The binder covers a patch of strands and loops on a DUF2442 domain-containing protein, where valines, prolines and glycines lie beside a histidine and an aspartate.

Target sequence: MPLQHGAYVPNALLGRLVGFRLYSVEFVMDYVQLRFDGPTDDMPVLNCDVFPVVETPTSLIAPGQVGYADALRAFIPGHVVATVEETGRGLRIEFDEGAICLHPKVDEVLGPEIALLSGFRDGRCMCWRPGEESFEDLV

The binder is a nanobody, starting from this sequence: EVQLVESGGGLVQPGRSLTLSCAASGFSITNYLTGWYRQAPGKQRELVAAITSTGISSADSVKGRFTISRDNAKNSIYLQMNSLRPEDTALYYCAALDISGNGDDYWGQGTQVTVSS

This is the structural model for those sequences.
């Protein structure tokens, strides 16, 4: 069972990815899994139920554009240097030369969930849903 | 020879301060994510604070109390720990993680911080 506490703190769990290395990107039908390893025994996984946008130094590359898979692949095996979680911006995972950004429009969310972060050994996990937490703006 | 050497640990009373230092030799910390991890007995190692050229990240449990800094000219990383609590008791490790992921990651031997009345 995941550890729970009553107060939501933006970036508390996502921020634990700092220092972890992206070692795998898995395309699974209509979602993508980002798998991390690194400086602790944790093996975090971010399930993106809506495909993220890739920010490079020169462009934004959206799902469906030519080179999208290559753009995600380019982050392997980079370490996460920062994260941002914020209403109006969603989730942002920053690498040395770019970022993976998850802030869908309301019509891009076809199911009950936007993302799930799990795989920490203390059982902490976080599920993001439209209209809640840092996605309150998706109504 | 590549080394990260921590110093500054010790026994202190709750509410007091300590400064941890980590000196790197044999490589430049410029292209690394550098930071401090800690491990208390019976617990997993956890991130305390990390710093790159673009920013700082820290664990929620230490925000407002601990400050990380880096001096590239001295090839050193520092952790200022204020308002220490018994739950901060741990072995503190300095780390340098290659941002690209293609090189080696380096770890110090650890310095003990004990916060007790």
């Amino acid at each position: 069972m995941p550890l729970q506490h009553g107060a939501y703190v933006p970036n508390a769990l996502l921020g634990r990815l700092v220092g972890f290395r992206l070692y795998s990107v898995e395309f699974v039908m209509d979602y993508v899994q980002l798998r991390f390893d690194g400086p602790t025994d944790d093996m975090p996984v971010l399930n993106c139920d809506v495909f993220p946008v890739v920010e490079t130094p020169t462009s934004l590359i959206a799902p469906g554009q030519v080179g999208y898979a290559d753009a995600l692949r380019a982050f392997i095996p980079g370490h996460v240097v920062a994260t941002v979680e914020e209403t109006g911006r969603g989730l942002r995972i920053e690498f040395d030369e770019g970022a993976i950004c998850l802030h869908p429009k309301v019509d891009e969310v076809l199911g009950p969930e936007i993302a799930l972060l799990s795989g920490f050994r203390d059982g902490r996990c976080m599920c993001w849903r439209p209209g809640e937490e840092s996605f309150e703006d998706l109504v | 020879e590549v080394q990260l050497v921590e110093s500054g640990g010790g026994l202190v009373q709750p509410g007091r301060s300590l400064t941890l230092s980590c000196a790197a030799s044999g490589f430049s910390i410029t292209n690394y994510l550098t930071g401090w991890y800690r491990q208390a007995p019976g617990k997993q190692r956890e991130l305390v604070a990390a710093i790159t050229s673009t920013g700082i990240s820290s664990a929620d449990s230490v925000k407002g109390r601990f400050t990380i800094s880096r001096d590239n000219a001295k090839n050193s990383i520092y952790l200022q720990m204020n308002s220490l609590r018994p739950e901060d008791t741990a072995l503190y490790y300095c780390a340098a993680l290659d941002i690209s992921g293609n090189g080696d990651d380096y770890w110090g031997q650890g310095t003990q911080v004990t916060v007790s009345s």

All structures and outcomes here are computed from modelled complexes, not measured. Residues are numbered sequentially along each chain, not by an antibody scheme.

At the start, the binder's CDR3 runs along target H79, CDR1 and CDR2 cover target V18, G19 and V81, and several framework residues gather around target P39. Each step edits the template, meaning the best binder so far, and is compared with it.

Problem. In CDR3, the backbone of D98 hydrogen-bonds to target H79, S100 grazes target P77 and G78, and D105 grazes H79. Is binding enhanced by the D98E, S100N and D105S variant?

Solution. No, predicted binding is greatly diminished. No reliable pose emerges, and the loss cannot be assigned to any one edit. The starting design remains the template.

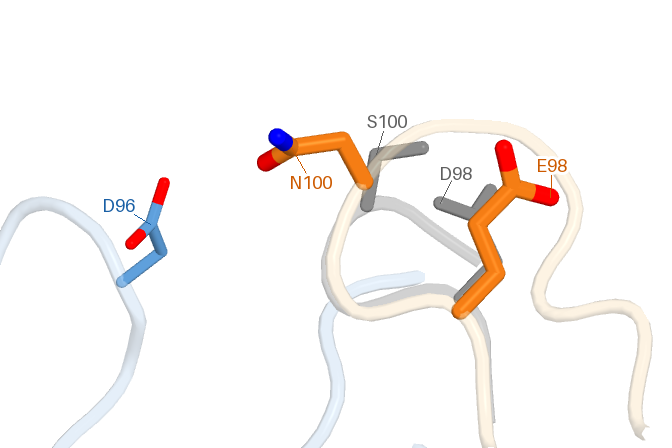
D98E and S100N near target D96, with old side chains gray, new ones orange and target residues blue. The close-ups each come from a single predicted structure, whose polar contacts are dashed; the text counts only contacts that most of the models share.

Problem. D98 bonds to target H79 through its backbone, while D105 only brushes that residue. How would D98G with D105N change the binder's engagement?

Solution. The pair sharply weakens modelled engagement and leaves no dependable pose. Glycine may loosen the loop, or removing the negative charges may matter, but this step cannot separate the two.

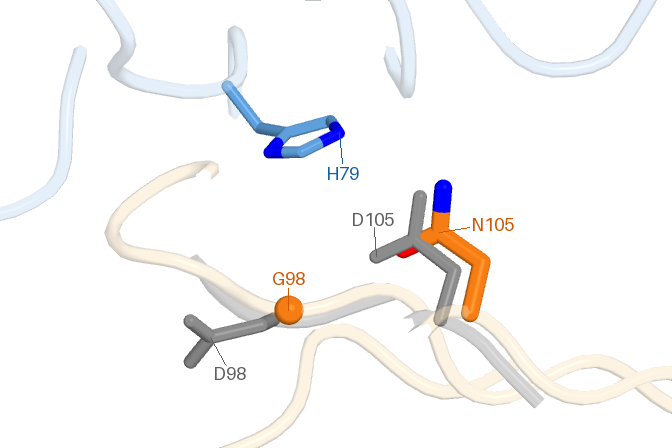
D98G and D105N beside target H79.

Problem. I99 in CDR3 shares a backbone-to-backbone hydrogen bond with target H79 and rests against target V81 and D96. Say we introduce I99K. Gain, loss, or no real change?

Solution. A large predicted gain. Lysine keeps those contacts and adds a salt bridge to target D96, while binder S100 gains a backbone hydrogen bond with target G78. Lysine probably suits the site because its long stem can pack while its charged tip meets the acid. I99K enters the template.

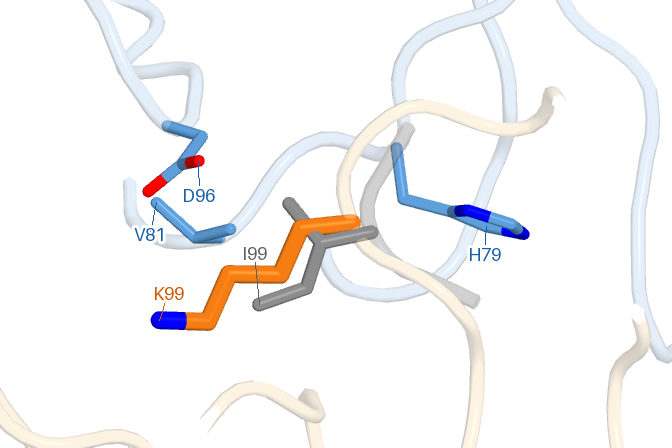
I99K with target H79, V81 and D96.

Problem. K99 now contacts target H79 and V81 and pairs its charge with target D96. Is binding enhanced by the K99L variant?

Solution. No, computed binding is diminished. Leucine keeps the H79 backbone bond and still lies against D96, but the salt bridge and V81 contact disappear, which likely explains the loss. Binder Y37 also parts from target T40. The template keeps K99.

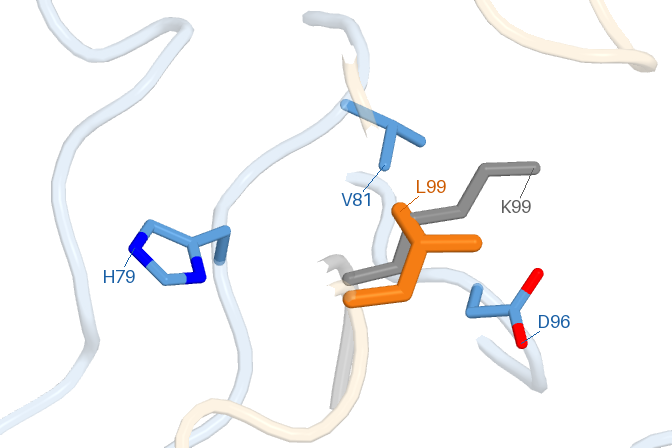
K99L with target H79, V81 and D96.

Problem. A50 in CDR2 only just reaches target V18. How would A50F change engagement?

Solution. It weakens predicted engagement, even though the new ring lies against target V18 and G19. The contacts do not explain this result, although fitting so large a ring may carry a cost in strain.

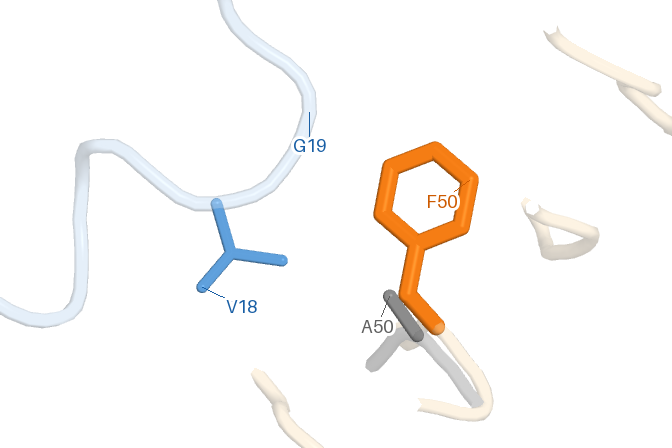
A50F beside target V18 and G19.

Problem. T52 in CDR2 sits against target V81. Say we engineer T52L into the binder. Gain, loss, or no real change?

Solution. A large predicted loss, with no trustworthy placement of the binder. Leucine is a natural chemical partner for valine, so the trouble may be its extra length or the missing hydroxyl.

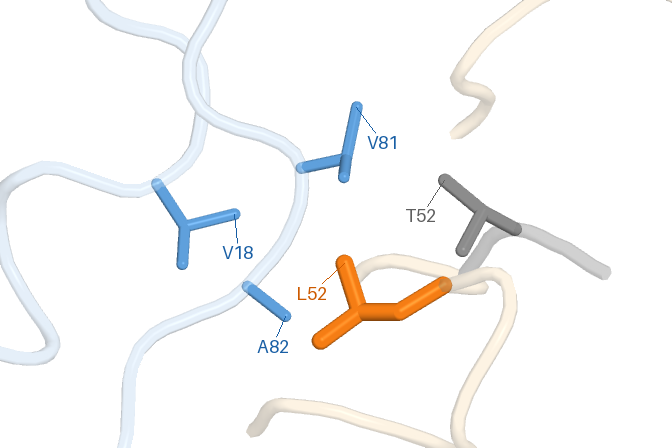
T52L with target V18, V81 and A82.

Problem. D98 meets target H79 through a hydrogen bond from its own backbone. Is binding enhanced by the D98H variant?

Solution. Yes, predicted binding is enhanced. Histidine makes the same backbone bond, so its own contacts do not explain the gain, and an effect on loop shape or charge is possible. D98H is carried forward.

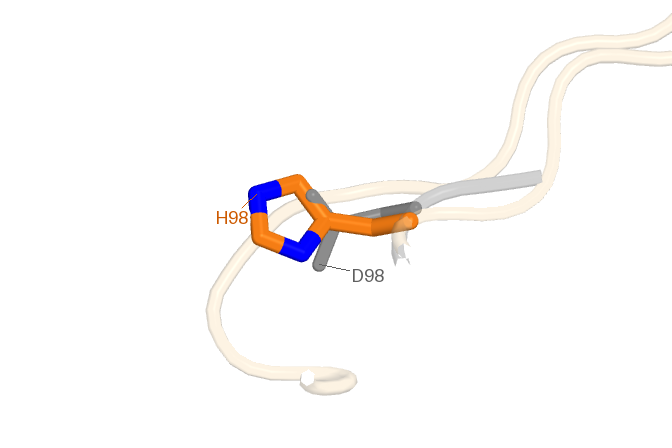
D98H, with no target residue close enough to be drawn.

Problem. S100 and G101 in CDR3 both skim target P77 and G78, and S100 also skims target D96. How would S100V with G101I change engagement?

Solution. Together they greatly weaken computed engagement, and the pose becomes uncertain. Adjacent branched side chains may prevent a turn that serine and glycine allow, though neither edit is tested alone.

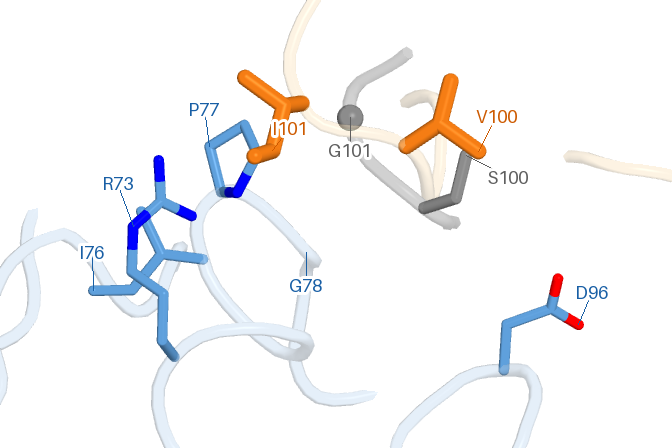
S100V and G101I laid onto the template's pose, with target R73, I76, P77, G78 and D96.

Problem. L97 lies on target G19 and H79, K99 contacts target H79, V81 and D96, and G101 brushes target P77 and G78. Say we combine L97H, K99S and G101R. Gain, loss, or no real change?

Solution. A heavy loss is predicted, without a credible pose. The variant replaces a hydrophobic contact, shortens the side chain facing D96 and removes a flexible glycine. Any of these could contribute.

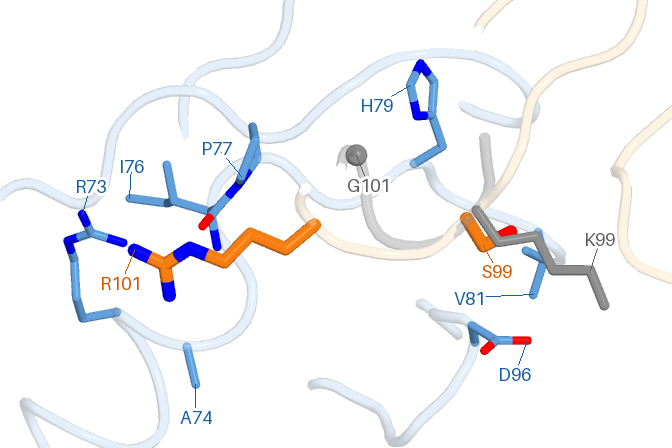
K99S and G101R with target P77, H79, V81 and D96 among the residues drawn.

Problem. S57 in CDR2 rests on target V18, and S100 lightly touches target P77, G78 and D96. Is binding enhanced by the S57R and S100D variant?

Solution. No, modelled binding is much diminished, and no pose is secure. Arginine may crowd V18, or the new aspartate may repel D96, but the effects cannot be told apart.

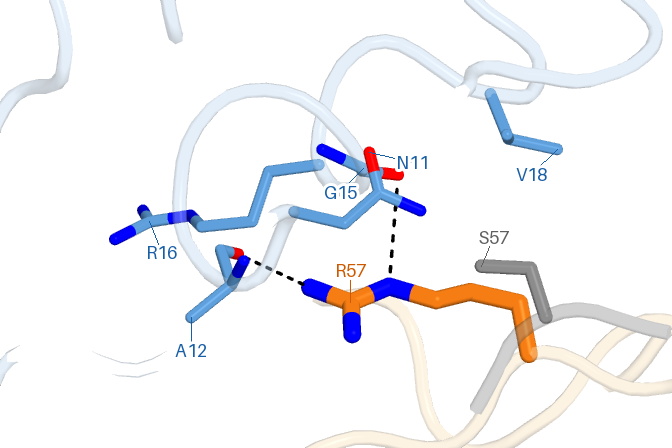
S57R near target N11, A12, G15, R16 and V18.

Problem. L33 in CDR1 covers target G19 and V81. K99 contacts target H79, V81 and D96, and in this template D105 hydrogen-bonds to H79. How would L33Y, K99H and D105S change engagement?

Solution. They severely weaken predicted engagement, leaving no reliable contacts to inspect. Size, charge and hydrogen bonding all change at once, so the cause is unresolved.

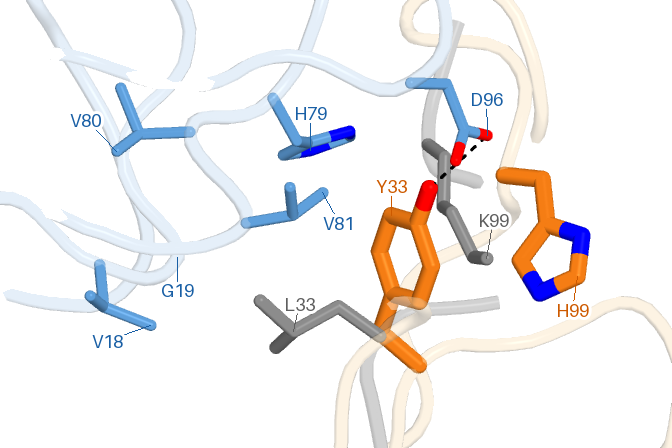
L33Y and K99H with target V18, G19, H79, V80, V81 and D96.

Problem. D105 forms a hydrogen bond with target H79. Say we make D105L alone. Gain, loss, or no real change?

Solution. A large computed loss, and the binder cannot be placed with confidence. A leucine side chain cannot hydrogen-bond, which suggests that this polar link matters. The earlier variants carrying serine or asparagine here also fare badly, although they include other edits.

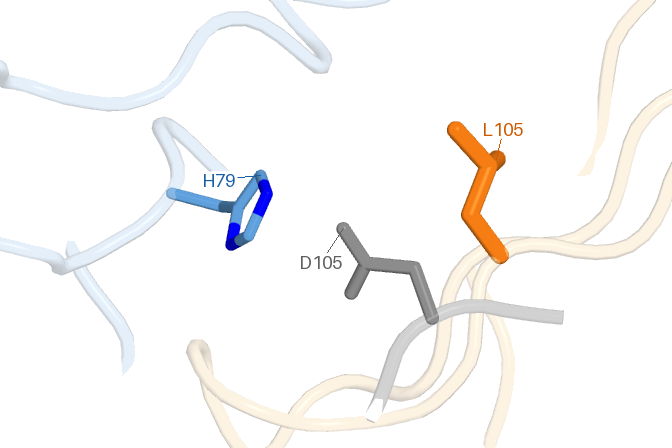
D105L beside target H79.

Problem. L33 fits against target G19 and V81. Is binding enhanced by L33Y on its own?

Solution. No, expected binding is greatly diminished, with no convincing pose. Tyrosine is probably too bulky for a site so close to the target's strands. This edit could by itself account for the earlier loss with K99H and D105S, though that does not show those two to be harmless.

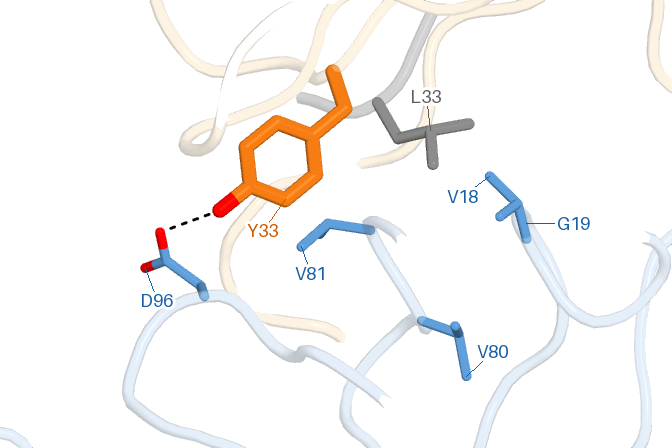
L33Y with target V18, G19, V80, V81 and D96.

Problem. G55 in CDR2 has no consistent target contact. K99 bonds to the backbone of target H79 and lies against target V81 and D96. How would G55A with K99L change engagement?

Solution. The pair strengthens predicted engagement, and both edits join the template. A55 brushes target V81 and A82, L99 keeps the H79 bond and D96 contact, and binder L47 gains a contact with target V18.

K99L alone was unfavorable earlier, so alanine may help by steadying CDR2. However, this step starts from a template with H98, in which K99 no longer shows its salt bridge, so replacing lysine may also cost less. Neither edit can take sole credit.

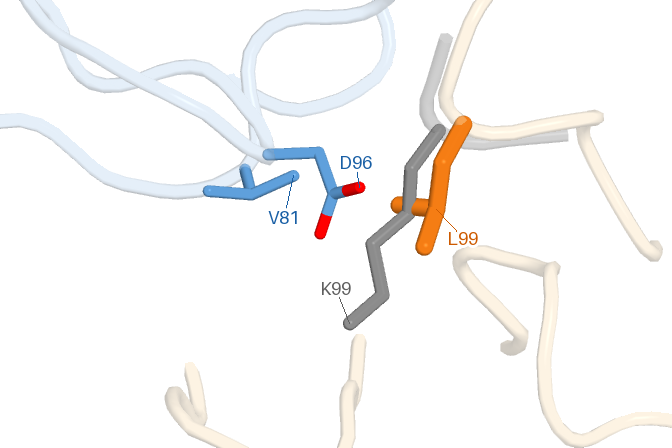
K99L beside target V81 and D96.

Problem. S100 now shares a backbone-to-backbone hydrogen bond with target G78. Say we introduce S100I. Gain, loss, or no real change?

Solution. A steep predicted loss, with the pose left in doubt. Although the bond belongs to the backbone, a bulky hydrophobic side chain may keep the loop from approaching closely enough to form it.

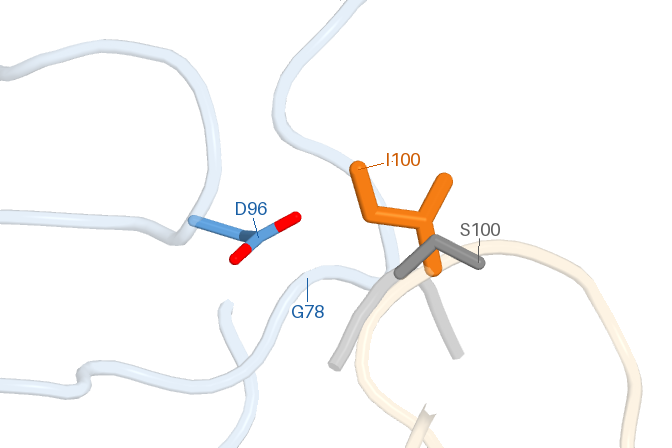
S100I near target G78 and D96.

Problem. T52 rests on target V81, A55 grazes target V81 and A82, and S100 bonds to the backbone of target G78. Is binding enhanced by the T52S, A55S and S100N variant?

Solution. No, computed binding is greatly diminished, and the binder adopts a different pose. S52 hydrogen-bonds to target E113, while S55 lies against target Y31 and N47 and bonds to the latter. N100 skims target G6, Y8, C125 and M126. These contacts likely reflect a poorer fit at the original site, and new hydrogen bonds need not mean a better design.

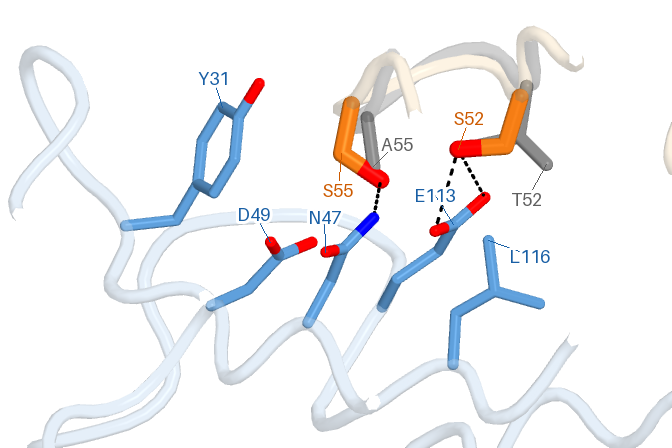
A55S and T52S, with the old binder laid onto the new pose near target Y31, N47, D49, E113 and L116.

Problem. T52 contacts target V81, S100 pairs with the backbone of target G78, and N102 in CDR3 just reaches target P77. How would T52S, S100T and N102R change engagement?

Solution. They strengthen modelled engagement, and all three are kept. S52 touches V81 only lightly, T100 preserves the G78 bond, and R102 adds a hydrogen bond to the backbone of target I76. Arginine's reach is a plausible source of the gain, but no variant isolates it.

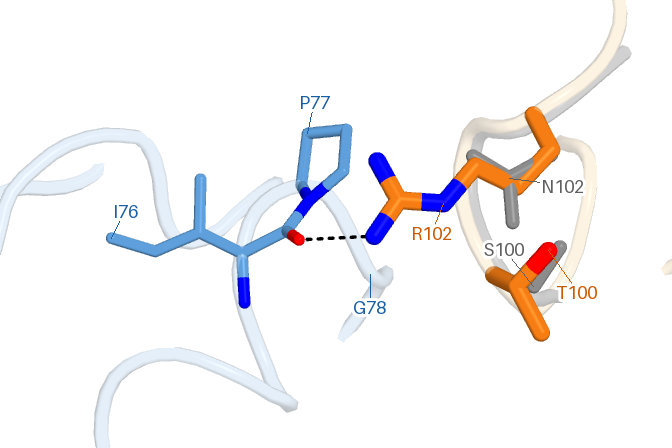
N102R and S100T with target I76, P77 and G78.

The best design overall carries T52S, G55A, D98H, I99L, S100T and N102R. It has a confidently modelled interface and is predicted to bind far better than the start.

Its sequence: EVQLVESGGGLVQPGRSLTLSCAASGFSITNYLTGWYRQAPGKQRELVAAISSTAISSADSVKGRFTISRDNAKNSIYLQMNSLRPEDTALYYCAALHLTGRGDDYWGQGTQVTVSS

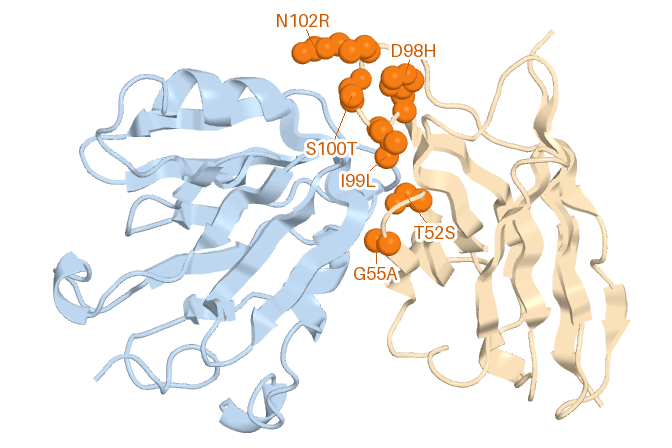
The whole final complex, with the target pale blue, the binder pale orange and side chains that differ from the start as orange spheres.

The predictions favor a binder whose CDR3 follows the target from I76 to H79 with a run of hydrogen bonds. The backbones of binder residues 98 and 99 meet target H79, that of residue 100 meets target G78, and R102 reaches target I76. Histidine is preferred to aspartate at 98, and aspartate is favored at 105, where it also bonds to H79. Position 100 suits a small hydroxyl-bearing residue, serine or threonine. Position 99, facing target D96, depends on context: lysine leads in single edits, while leucine serves alongside A55 and H98.

Around this loop, the favored design keeps binder L33 on target V81, L97 on target G19 and H79, and L47 and S57 on target V18. Framework Y37, R45 and W107 hold target P39, and Q44 meets target R121. Small residues appear to suit CDR2 positions 50, 52 and 55. The predictions disfavor tyrosine at 33, phenylalanine at 50, leucine at 52 or 105, and isoleucine at 100, so added hydrophobic bulk at these positions is best avoided.